# Fitting a nanobody to aralkylamine N-acetyltransferase

How do you cover a surface where greasy side chains lie among charged and polar ones? Burying the greasy ones usually pays, while burying the others has a cost unless something replaces the water they lose. That was the problem at this site on aralkylamine N-acetyltransferase from Drosophilinae flies, which mixes phenylalanines, leucines and prolines with acids, lysines and histidines.

The target had this sequence: MAKPIADDIVVRQVDVGETEQLMTFLLAHYYPEEPLTAGTHPPEPEAADKEFLLSNVPFGTCFVALHEGRIVAAVVAGPKDSHEPEHMAEEARKYAGGKWGSILHLLSAVETATDVCRRFSVPSCLHVHALGVDPQLRGRNLGGRLMETVAQRGRDLGHQLVSVDCTSVYSARLVQRLGYQLINTLRYVDHLDASGQQVIRPPPPHESVQTFVLHL

The starting binder, a nanobody of 125 residues, had this one: EVQLLESGGGLVQPGGSLRLSCAASGFTLSDYFMSWVRQAPGKGPEWVSGIIERGNATYYARSVKGRFTISRDNSKNTLYLQMNSLRAEDTAVYYCARIKPRGILKLLKNLPKYRGQGTLVTVSS

Residues are numbered sequentially along each chain, without an antibody numbering scheme. Every structure and outcome here was computed, and none was verified by measurement. Each round made one or more changes to the running best, beginning with a design that had no reliable placement on the target.

1. The first change was E53→V, in the binder's CDR2 loop, and predicted binding improved. The nanobody now took up a defined position, with V53 resting against the target's D81. There was no trustworthy earlier structure to compare, but removing a negative charge from beside an aspartate plausibly relieved a repulsion. This design became the running best.

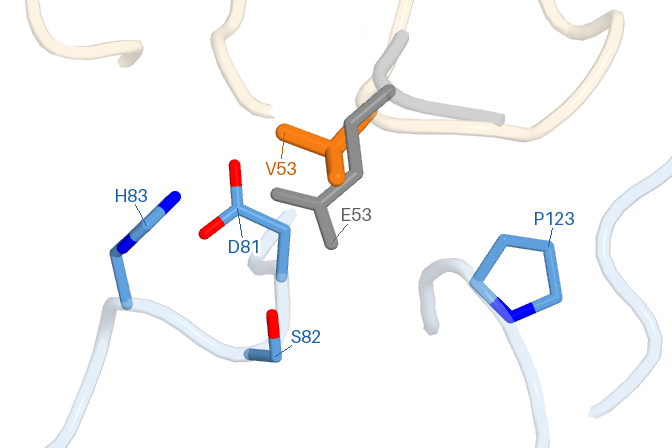
The E53→V change near target D81, S82, H83 and P123, with the old side chain in gray, the new one in orange and target residues in blue. Only one of the repeated predictions is pictured each time, with dashes for its possible hydrogen bonds; the discussion ignores those that don't recur across predictions.

2. The A57→V variant, also in CDR2, was predicted to bind the target better. Alanine had only grazed the target's L157 and H159, whereas valine settled against both. Its extra methyl groups probably filled space beside the leucine and the histidine ring without burying anything polar. V57 was carried forward.

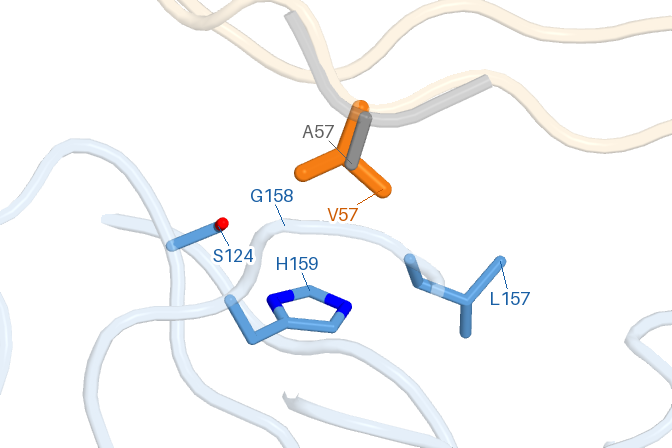
The A57→V change, with target S124, L157, G158 and H159.

3. After R54→I in CDR2, modelled binding was worse than that of the running best. Arginine had lain against the target's P123, which isoleucine hardly reached, and the binder's I52 lost contact with target P79. The long, flexible arginine chain may have reached a surface that a shorter, branched one could not. R54 stayed.

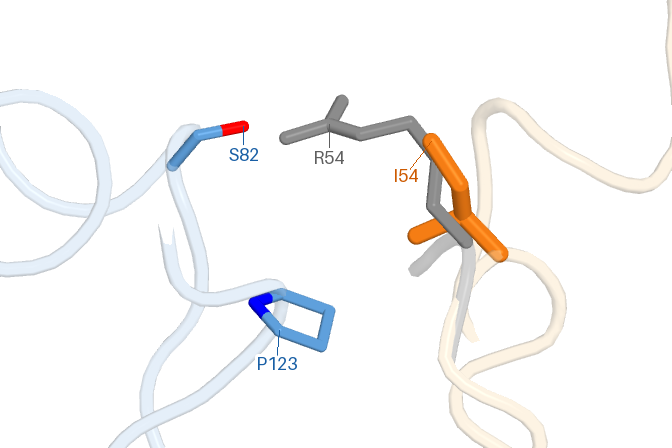
The R54→I change, with target S82 and P123.

4. Following V57→K in CDR2, the complex was predicted to be far less stable. Valine had nestled against target L157 and H159, but with lysine the binder could no longer be placed reliably. A likely reason was the cost of bringing a charge into a close contact that had suited a nonpolar group. The change was dropped.

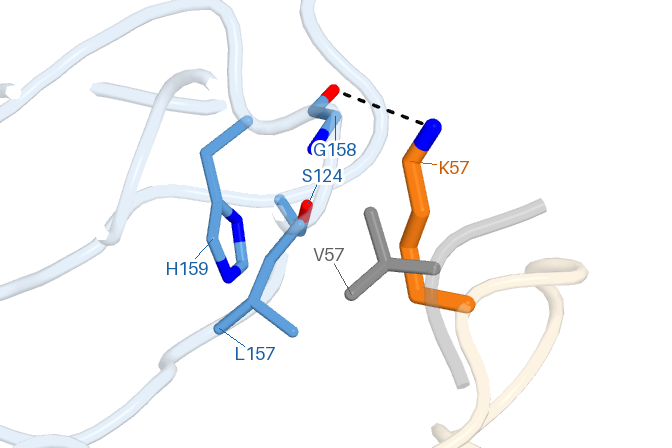
The V57→K change, with target S124, L157, G158 and H159.

5. The binder was changed by R54→Y/K106→Y, in CDR2 and CDR3, and what followed was an impairment of predicted binding. Y54 touched target P123, as arginine had. Y106 removed a positive charge from near the target's K94 but found no lasting partner. Elsewhere, binder Y32 met target H83, and binder R102 met target H129. These contacts did not explain the loss, and neither change could be blamed alone. Both were discarded.

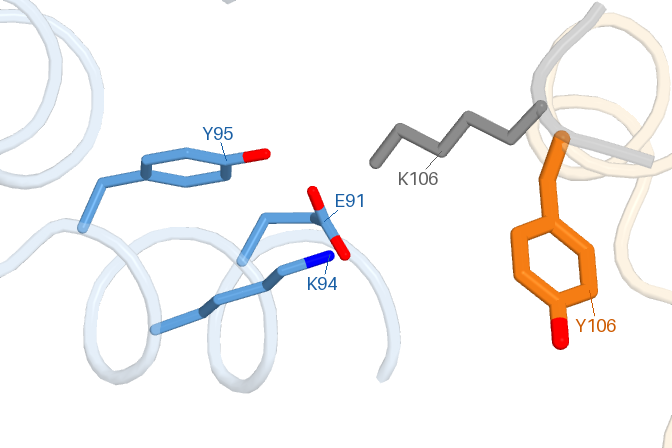
The K106→Y change, with target E91, K94 and Y95.

6. After V53→Y in CDR2, computed binding deteriorated. In the running best, V53 no longer touched the target consistently. Tyrosine lay against target D81 and H83 and hydrogen-bonded to S82, but binder I52 came away from target S124, and binder K100 from target H87. The large ring seemed to win its own contacts at the expense of others, so valine remained.

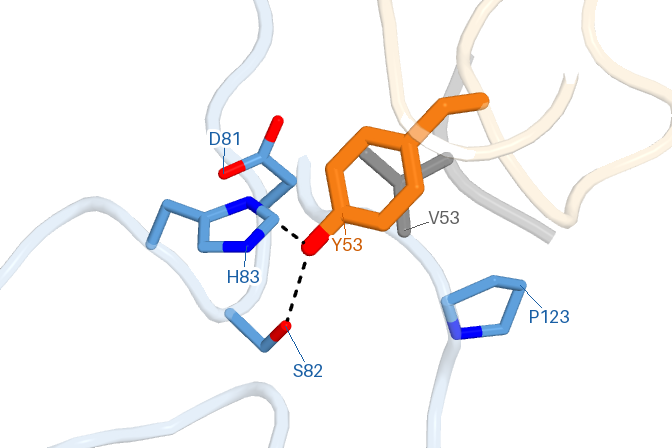
The V53→Y change, with target D81, S82, H83 and P123.

7. The G55→R/K100→L variant, altered in CDR2 and CDR3, was predicted to bind far worse. G55 had just brushed target P123, while K100 had leaned on target H87 and formed a salt bridge with E90. Afterward there was no dependable binding arrangement. Losing glycine's backbone freedom could have distorted CDR2, or leucine could have suited its polar surroundings poorly, but the round could not separate these possibilities. Neither change was kept.

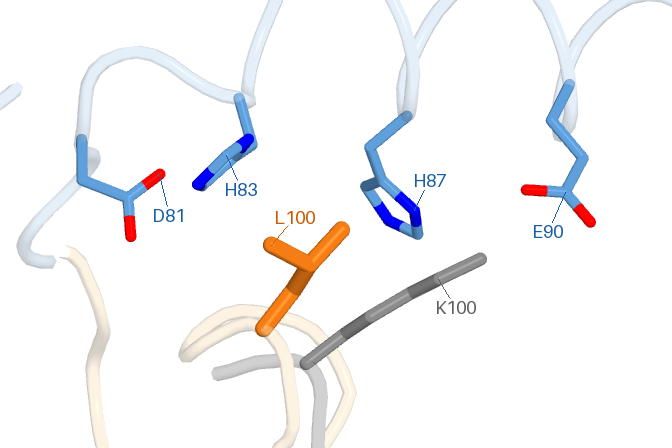
The K100→L change, with target D81, H83, H87 and E90.

8. With D31→E/V53→I, in CDR1 and CDR2, expected binding fell below that of the running best. E31 preserved the backbone hydrogen bond that D31 had made to target H83, and isoleucine, like valine, made no persistent contact. The contacts offered no explanation, and the pair was set aside.

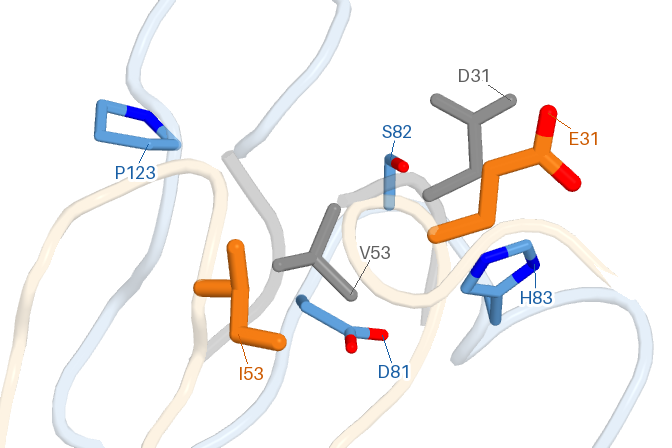
The D31→E/V53→I changes, with target D81, S82, H83 and P123.

9. Following K100→F in CDR3, the modelled complex was about equally stable. Phenylalanine gave up the salt bridge to target E90 but lay against both H83 and H87. Binder Y32 also reached target H83, and binder K109 formed a salt bridge with target E51, while binder I52 lost target P79. Gains and losses apparently cancelled, suggesting that the bridge to E90 was replaceable. The running best kept K100.

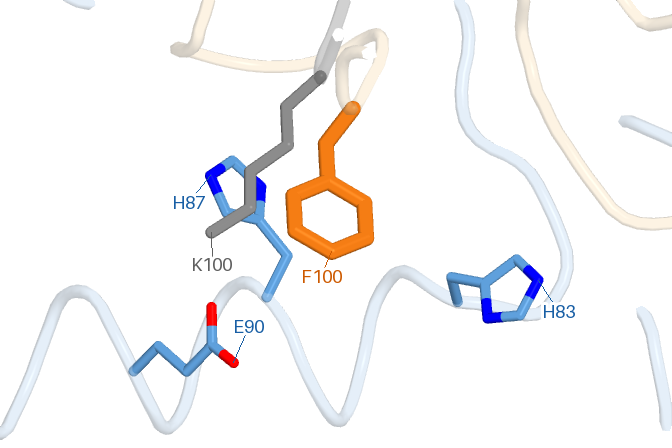
The K100→F change, with target H83, H87 and E90.

10. The change V53→E restored the original CDR2 residue, and the predicted consequence was weaker binding. Where valine had no regular partner, glutamate hydrogen-bonded to target S82 and H83. It also brought its negative charge up against target D81, and binder I52 lost its contact with target P79. Repulsion probably outweighed the new bonds, in agreement with the first round, and the reversal was not kept.

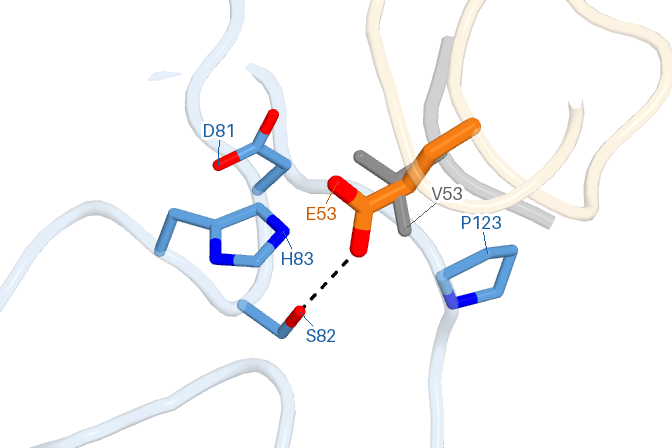
The V53→E change, with target D81, S82, H83 and P123.

11. After V53→S/G103→H, in CDR2 and CDR3, predicted binding improved. Serine made a hydrogen bond to target D81, which valine's side chain could not do, while position 103 had no sustained contact before or after. The gain came even though binder I52 lost target P79 and binder R62 lost its salt bridge with target D15. A small, neutral hydroxyl is a natural partner for a carboxylate, but serine was never tested alone, so the credit belonged to the pair. Both entered the running best.

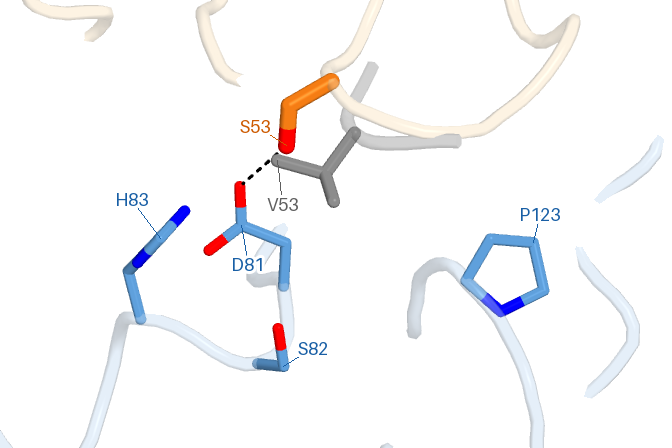
The V53→S change, with target D81, S82, H83 and P123.

12. The K100→H variant, in CDR3, was computed to bind the target better. By now K100 had ceased to make steady contact. Histidine hydrogen-bonded to target E84 and H87 and rested against the H87 ring. Binder W47 gained contact with target F59, binder P101 met target P79, and binder R62 recovered its bridge to target D15, although binder L105 left target P58. A ring that also forms hydrogen bonds may have offered more than phenylalanine did, though the two were tried in different backgrounds. H100 was retained.

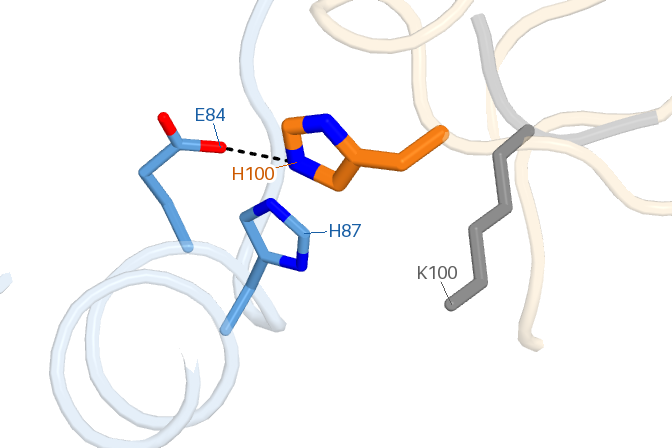
The K100→H change, with target E84 and H87.

13. After V57→Q in CDR2, predicted binding was poorer than that of the running best. Valine had fitted against target L157, G158 and H159. Glutamine kept the latter two and added hydrogen bonds to target S124 and the G158 backbone, while binder H103 gained one to target H87. But contact with L157 was gone, and the new bonds, which had to compete with water, apparently did not repay that loss. Valine stayed.

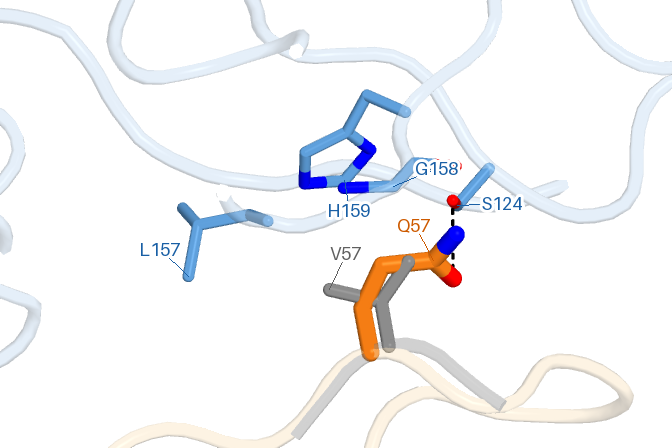
The V57→Q change, with target S124, L157, G158 and H159.

14. Following L105→S in CDR3, the complex was predicted to be about as stable as before. Leucine had lain along E51, L54 and S55 of a target helix, with a backbone hydrogen bond to S55. Serine lost L54, kept the rest, and added hydrogen bonds to S55 and the E51 backbone. Here, polar bonds seemed a fair exchange for nonpolar contact. With no clear gain, L105 remained.

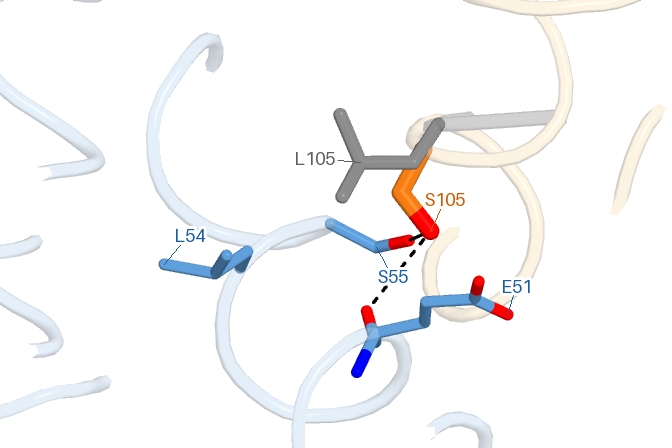
The L105→S change, with target E51, L54 and S55.

15. The binder was changed by P101→A in CDR3, and the result was a large impairment of modelled binding. Proline had touched target F59 and P79, while alanine kept only F59. Binder H100 lost its hydrogen bond to target E84, and binder R102 lost those to target S55 and the P79 backbone. New contacts from binder R54 to target S82 and from binder L105 to target P58 did not compensate. Proline's rigid ring had probably held its neighbours in position, and it was kept.

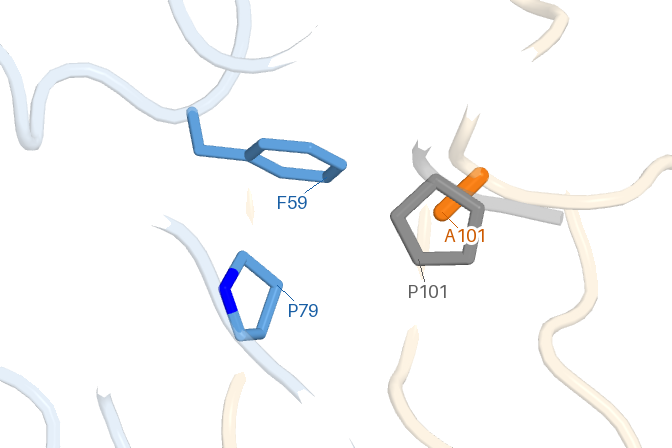
The P101→A change, with target F59 and P79.

The best design overall came from round 12. It differed from the start by E53→S/A57→V/K100→H/G103→H and was predicted to bind far better, with a confidently modelled interface.

Its sequence was: EVQLLESGGGLVQPGGSLRLSCAASGFTLSDYFMSWVRQAPGKGPEWVSGIISRGNVTYYARSVKGRFTISRDNSKNTLYLQMNSLRAEDTAVYYCARIHPRHILKLLKNLPKYRGQGTLVTVSS

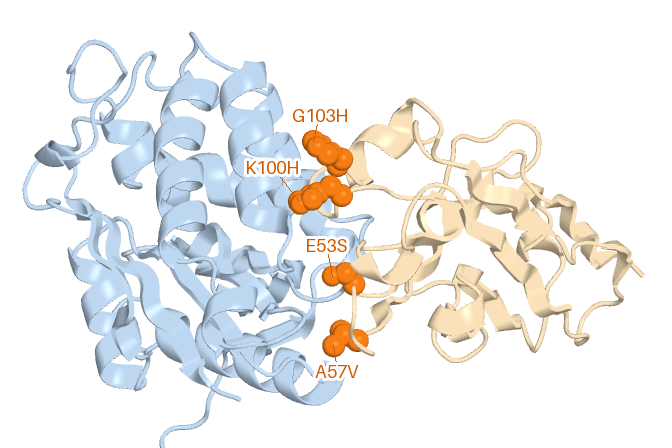
The whole final complex, with the target in pale blue, the binder in pale orange and the side chains that differ from the start as orange spheres.

So what did this target want? In the binder's CDR3, the predictions favored proline at 101, against target F59 and P79, and histidine at 100, bonded to target E84 and H87. Beside them, binder R102 formed a salt bridge with target E84 and hydrogen bonds to S55, N56 and P79, while binder F33, W47, Y59 and I104 gathered around target F59. Those residues were never varied, so their importance rested on the modelled contacts alone. Binder position 105 accepted either leucine or serine.

In CDR2, the predictions favored a compact nonpolar side chain at 57, with valine reaching target L157, and retention of arginine at 54. At 53 they favored something small and uncharged beside target D81, with serine doing best when accompanied by histidine at 103. They argued against an acid or a bulky ring at 53, a long charged or polar chain at 57, and loss of the proline at 101. Added hydrogen bonds were no guarantee of better predicted binding, particularly when they came with a like charge nearby or cost an existing nonpolar contact.